Swaps in a minibinder against a Comamonadaceae thioesterase domain-containing protein

The target is a thioesterase domain-containing protein from Comamonadaceae.

Target sequence: MTPEELVQQHWKRRELPGFMGRAGPLWTRRDGDAWTYALLAEEAHLNPAGVVHGGALATLMDHAISSVAWEACARQPCLTLQLDTHFIGPVRAGQLAQARAQVVRRTGTLVFMRGEVAVEGSPVLAAQALMKVLAP

Starting minibinder sequence: GVEDQLEFLRRVVSDDDEDHVKFDIDASLRYIYYQLPDELDEEDLAELKALIEAIRENDPDFADALDAFVERAKRRRR

Folding the sequences together gives this model.
Amino acid sequence: MTPEELVQQHWKRRELPGFMGRAGPLWTRRDGDAWTYALLAEEAHLNPAGVVHGGALATLMDHAISSVAWEACARQPCLTLQLDTHFIGPVRAGQLAQARAQVVRRTGTLVFMRGEVAVEGSPVLAAQALMKVLAP
Amino acid sequence: GVEDQLEFLRRVVSDDDEDHVKFDIDASLRYIYYQLPDELDEEDLAELKALIEAIRENDPDFADALDAFVERAKRRRR
């Protein structure tokens, strides 16, 4: 997968400030009623074993979870209290790692989230998270 | 710092696909006002206000929420 192919498929490259920008670039696309967040795997993302660093996938997953929680909670920021991940499969350079997240349930200021990162429809990371809604 | 955040905001606020990054716009403004408040001069504040008004053309509810946040942050800065 190349950046030009991503643009042709309606992905938008995002130059974000801060850590997500350093771990990125982030790619975003609207898929039906949901946002999909992606990392195009490049050499800079690899660990010494030649696969995408687990921390990079976790950063992508946390961003997706935080964005979805923000929208679901009346556009209020949410802090990650817990992010549990299972690394299921490798991601290699040239592959597109795609993250999606959903709200499982909100109870007061706590938001229970689920997420997944996939490559070509095959899961490579599964996640659950606990978020705290920050007061306005 | 502030200039990196402002450069991001300038780039995305007038973008036709602003919807893609509303979470990031919100995060950037909160970071500026909560973590970098001593770095803001009067020109920065005027520019941030102008950026919020540009957002209002496409999403008045978002701009109203950002205004409310900015007012709370100003009270904390005192």

Every structure and effect on binding described here is predicted by computation, not measured.

1. In the starting design, binder loop residue Asp17 forms a salt bridge with the target's Lys12, and Asp19 rests against the target's Trp35. In the binder's second helix, Asp26 packs and hydrogen-bonds with the target's Trp70. What does D17K/D19M/D26W do? The mutant ranks far lower, and no reliable bound arrangement emerges. Placing lysine opposite Lys12 could turn attraction into repulsion, but the swaps come together, so none can be blamed individually. The starting design remains the current lead.

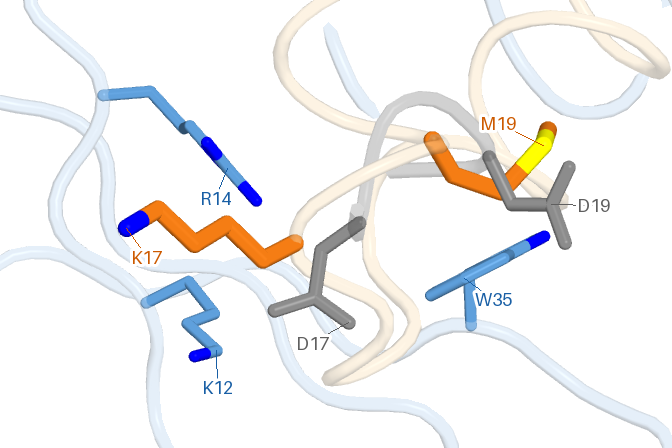
D17K and D19M, laid onto the starting pose near the target's Lys12, Arg14 and Trp35, with old side chains gray, new ones orange and target residues blue. Only one of the repeated predictions is pictured each time, with dashes for its possible hydrogen bonds; the description keeps to bonds found in a majority of the models.

2. Binder Phe23, in the second helix, lies against the target's helical residues His63, Ser66, Ser67 and Trp70. How does F23E fare? It ranks far below the current lead. The complex cannot be modelled with confidence, plausibly because glutamate removes a broad nonpolar surface and brings a charge that is costly to bury.

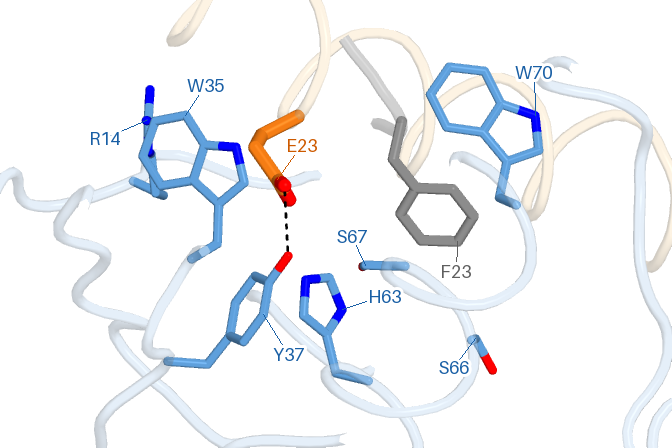
F23E with the target's His63, Ser66, Ser67, Trp70 and nearby residues.

3. What if the same binder ring, spanning the target's helix from His63 to Trp70, is replaced through F23L? This mutant also ranks much lower. Leucine still touches Ser66, Ser67 and Trp70 but no longer meets His63. Together with the glutamate result, this suggests that the site needs the reach and flat shape of the ring as well as its hydrophobicity.

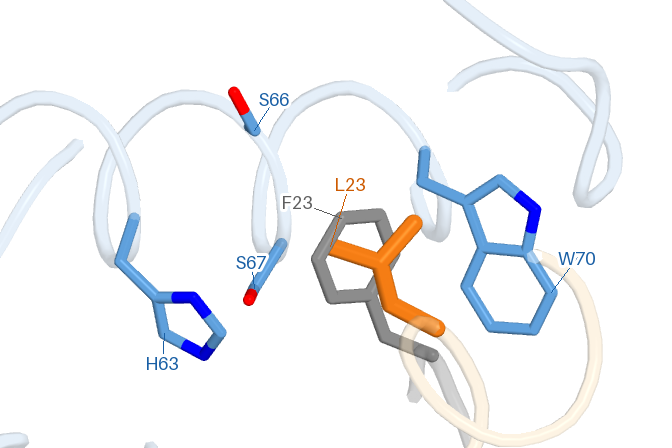
F23L beside the target's His63, Ser66, Ser67 and Trp70.

4. Asp59, in a binder loop, makes a salt bridge with the target's Arg75. What follows from D59L? The ranking falls steeply. Leucine finds no stable partner, and binder Arg72 also stops packing against the target's Pro136. The charge pair probably helps hold this side of the binder in place, which a neutral side chain cannot do.

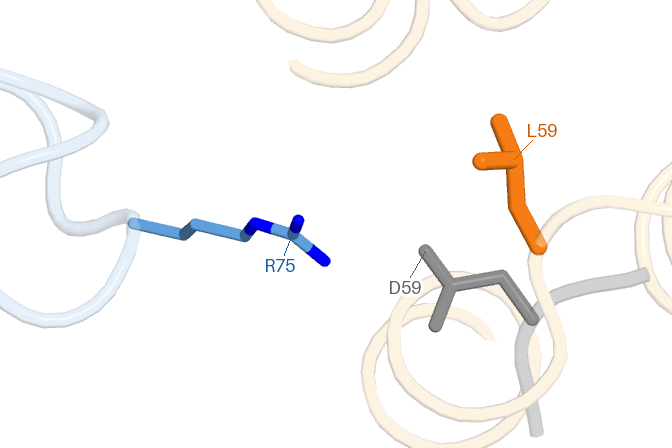
D59L near the target's Arg75.

5. Binder loop residue His20 packs against the target's Lys12, Arg14 and Trp35 and hydrogen-bonds to its Thr28. Where does H20Q rank? It comes out about level with the current lead and is not kept. Glutamine packs and hydrogen-bonds with Trp35 but gives up the histidine's other partners, while binder Asp17 loses hold of Lys12. That so much can change with so little effect suggests the histidine brings little net benefit.

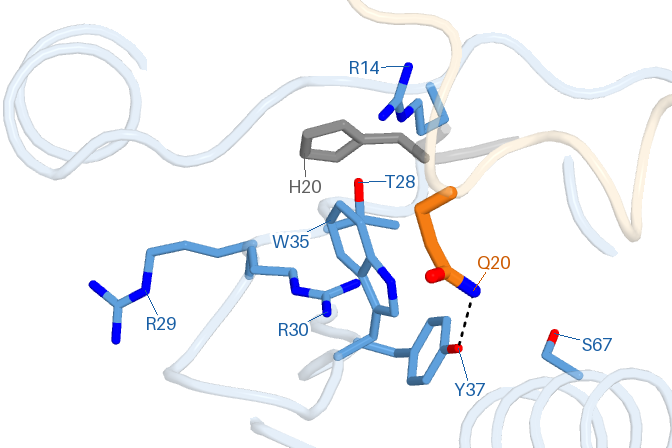
H20Q among target residues including Arg14, Thr28, Trp35 and Tyr37.

6. H20G removes that binder side chain, which sits among the target's Lys12, Arg14, Thr28 and Trp35. What is the result? The mutant ranks higher and becomes the current lead. Glycine only grazes the target's Arg14, Thr28, Trp35 and Tyr37, but binder Asp19 gains a backbone hydrogen bond to Arg14. A small, flexible residue may let the loop settle against the target's strand in a way that neither histidine nor glutamine allows.

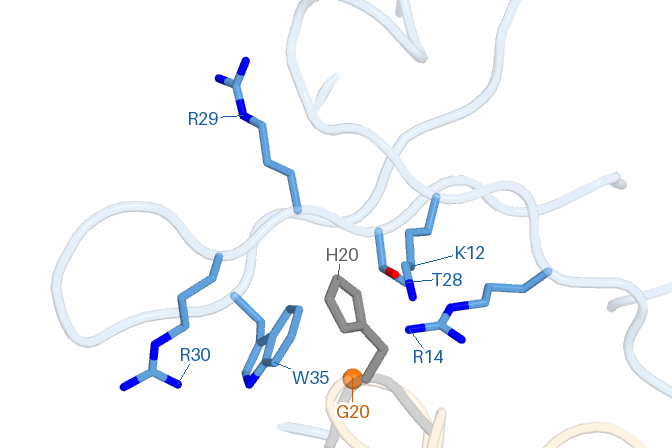
H20G with target residues including Lys12, Arg14, Thr28 and Trp35.

7. In the current lead, Asp4 in the binder's first helix just brushes the target's Pro17. Binder Asp17 packs on the target's Lys12, forms salt bridges with Lys12 and Arg14, and makes a backbone hydrogen bond to Arg14. Asp44, in the binder's third helix, has no lasting target contact. How does D4E/D17E/D44M compare? It ranks higher, and all three swaps join H20G in the current lead. Glu4 packs against Pro17 and hydrogen-bonds to the backbone of the target's Gly18. Glu17 keeps the Lys12 salt bridge and the backbone bond but loses the Lys12 packing and the Arg14 salt bridge, while Met44 stays clear of the target. The longer reach of Glu4 is a plausible cause, though no mutant isolates it.

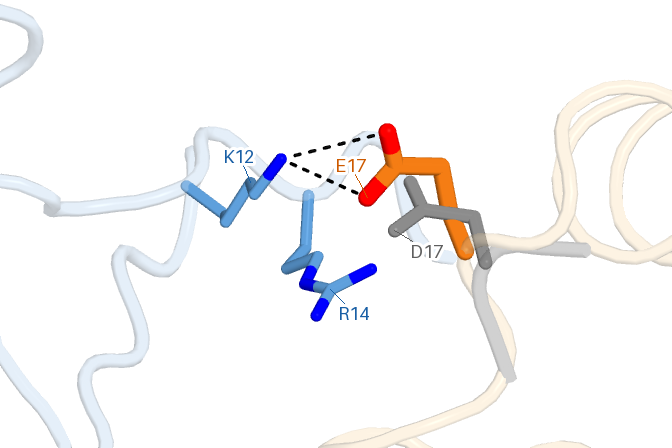
D17E beside the target's Lys12 and Arg14.

8. Lys22, in the binder's second helix, packs against the target's Trp70 and lies near the like charge of its Arg75. What happens with K22Y? The mutant ranks far lower. Tyrosine makes no persistent contact, and the binder shifts on the target. Any relief from charge repulsion seems to be outweighed, perhaps because a rigid ring cannot lie along Trp70 as the flexible lysine chain does.

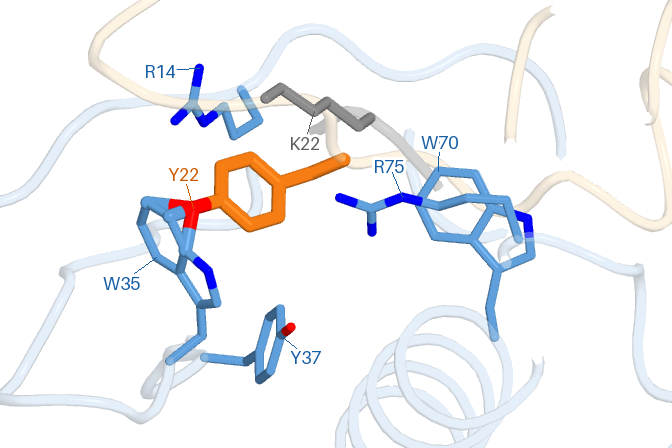
K22Y with target residues including Trp70 and Arg75.

9. Binder Asp26 both packs and hydrogen-bonds with the target's Trp70. How does D26F perform? It ranks below the current lead. Phenylalanine still packs on Trp70 and also reaches the target's Pro77, but the hydrogen bond is gone. The added nonpolar contact apparently fails to make up for that polar interaction.

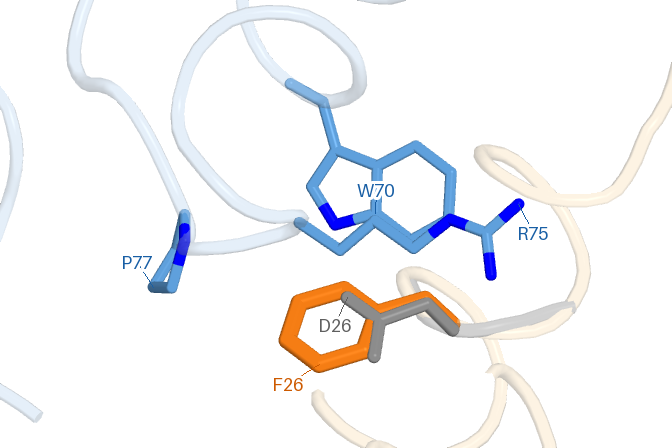
D26F near the target's Trp70, Arg75 and Pro77.

10. Binder Glu17 has a salt bridge with the target's Lys12 and a backbone hydrogen bond to its Arg14. What does E17Y bring? The result is a much lower ranking. Tyrosine holds no steady contact, and binder Asp19 loses its backbone bond to Arg14 as well. Since H20Q loses the Lys12 bridge at little cost, the damage here may come from unseating the loop as a whole, beyond the loss of charge.

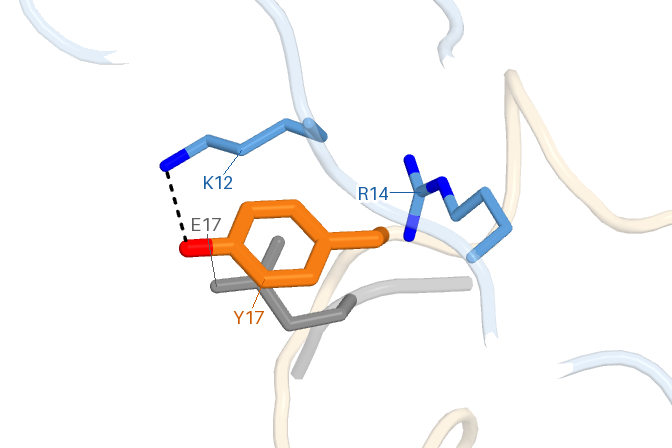
E17Y near the target's Lys12 and Arg14.

11. Pro37, in the binder's second helix, has no steady contact with the target. What is the effect of P37G? The ranking is essentially unchanged, and the swap is not carried forward. Glycine makes no lasting contact either, so the interface appears indifferent to the added flexibility here.

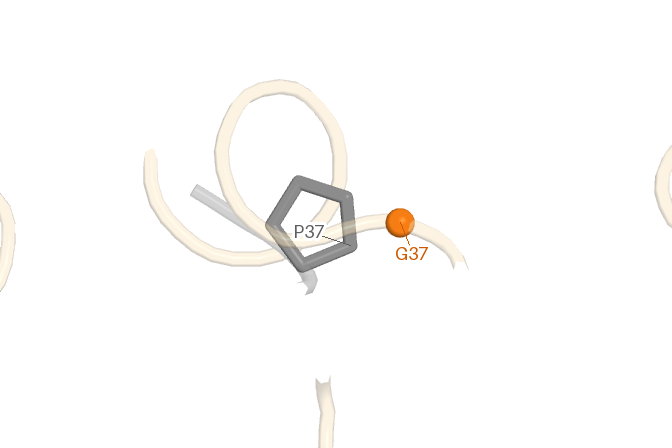
P37G, with no target residue close enough to be drawn.

12. Arg30, in the binder's second helix, packs against Pro77 in a target loop. How does R30W rank? It lands far below the current lead. Tryptophan keeps no stable contact with the target. Aromatic rings often pack well on proline, but this one may be too bulky and rigid to follow the path of the arginine chain.

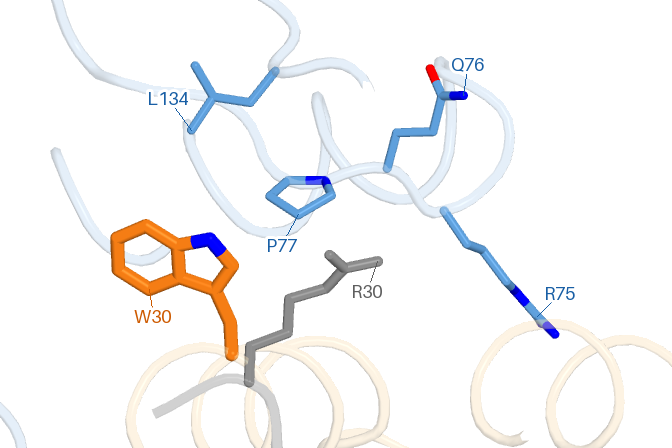
R30W near the target's Arg75, Gln76, Pro77 and Leu134.

13. What about R30N, which puts a short polar residue where binder Arg30 meets the target's Pro77? This too ranks far lower. Asparagine hardly reaches Pro77. Both replacements give up length, flexibility and positive charge, so any of these could matter, although the observed change is the loss of proline packing.

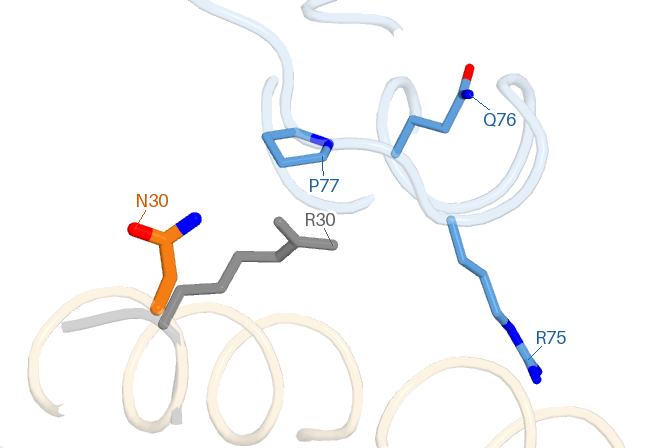
R30N near the target's Arg75, Gln76 and Pro77.

14. Phe8, in the binder's first helix, packs on the target's loop residues Leu16 and Pro17. What comes of F8L? The mutant drops far down the ranking, with no dependable placement on the target. Leucine is hydrophobic but probably offers too little surface to cover this patch.

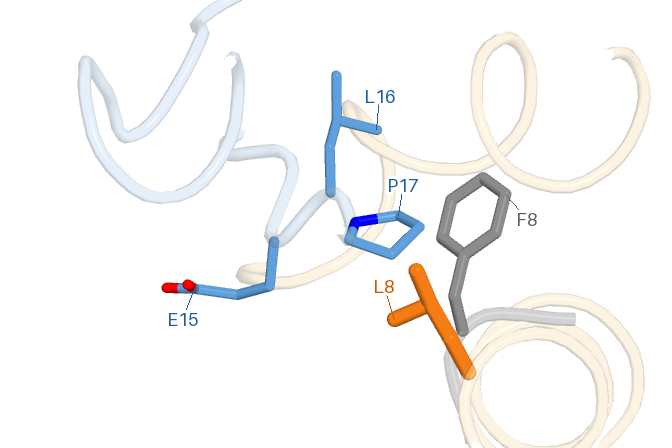
F8L, laid onto the current lead's pose beside the target's Glu15, Leu16 and Pro17.

15. Binder Asp26 packs and hydrogen-bonds with the target's Trp70, Gln35 in the same helix has no regular target contact, and Phe62 in the fourth helix packs on the target's Trp70 and Arg75. Where does D26F/Q35V/F62L stand? It ranks lower than the current lead. Phe26 again trades the hydrogen bond for contact with the target's Pro77, Val35 stays out of the interface, and Leu62 keeps Trp70 but loses Arg75. Binder Arg72 gains a hydrogen bond to the backbone of the target's Ala135. D26F ranks lower by itself and could account for the drop, leaving the effects of the other swaps unresolved.

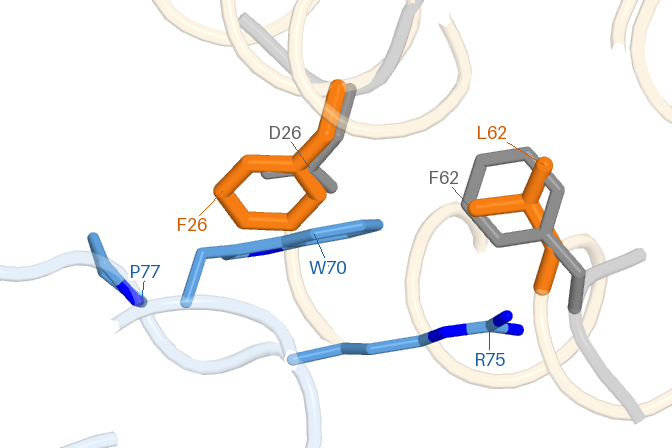
D26F and F62L around the target's Trp70, Arg75 and Pro77.

16. Binder Phe8 covers the target's Leu16 and Pro17, binder loop residue Val21 packs on the target's Arg14, and binder Asp26 packs and hydrogen-bonds with its Trp70. How does F8W/V21Q/D26F fare? The mutant ranks lower and is not kept. Trp8 preserves the packing and adds a hydrogen bond to the backbone of the target's Glu15. Gln21 still packs on Arg14, and Phe26 meets Trp70 and Pro77 without a hydrogen bond. Binder Glu17 regains a salt bridge with Arg14, while Glu4 loses its bond to the target's Gly18. With D26F present, the drop cannot be pinned on either other swap, and a large ring at position 8 at least appears to fit.

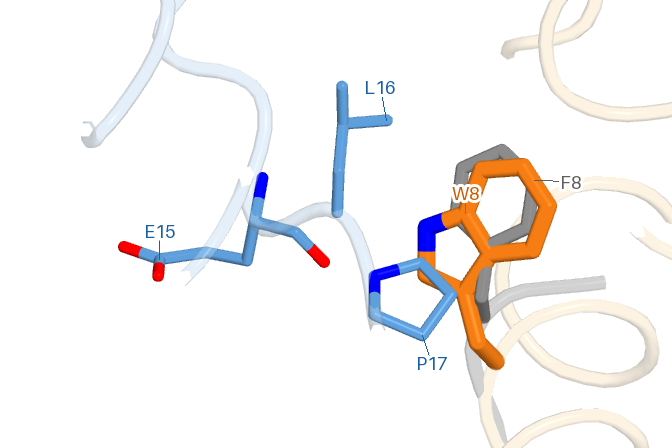
F8W beside the target's Glu15, Leu16 and Pro17.

The best design overall is the mutant from paragraph 7, carrying D4E/D17E/H20G/D44M. It ranks far higher than the starting design, and its interface is predicted with confidence.

Final sequence: GVEEQLEFLRRVVSDDEEDGVKFDIDASLRYIYYQLPDELDEEMLAELKALIEAIRENDPDFADALDAFVERAKRRRR

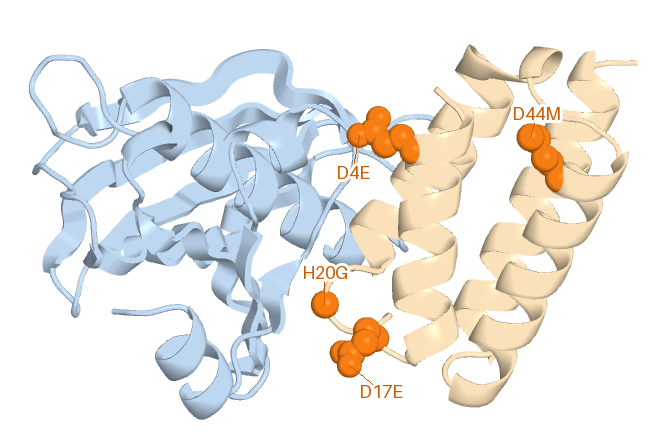
The final complex, with the target pale blue, the binder pale orange and side chains that differ from the start shown as orange spheres.

For this target, the predictions favor aromatic rings at two binder positions: Phe23 against the target's helix from His63 to Trp70, and Phe8 on its Leu16 and Pro17. Around the target's Trp70, Arg75 and Pro77, they favor long, flexible chains at binder Lys22 and Arg30, a hydrogen-bond acceptor at Asp26, and an acid at position 59 to pair with Arg75. Along the target's Lys12 and Arg14, they favor an acid at binder position 17 and glycine at 20, in a loop that makes backbone hydrogen bonds. Glu4 reaching the target's Gly18 is part of the best design, though its separate value is untested.

The predictions argue against leucine at binder positions 8, 23 or 59, a buried acid at 23, a short side chain at 30, and aromatic replacements at 17, 22, 26 or 30. Added bulk does not reliably improve predicted binding here, and removing a side chain can help when it seems to let the backbone fit.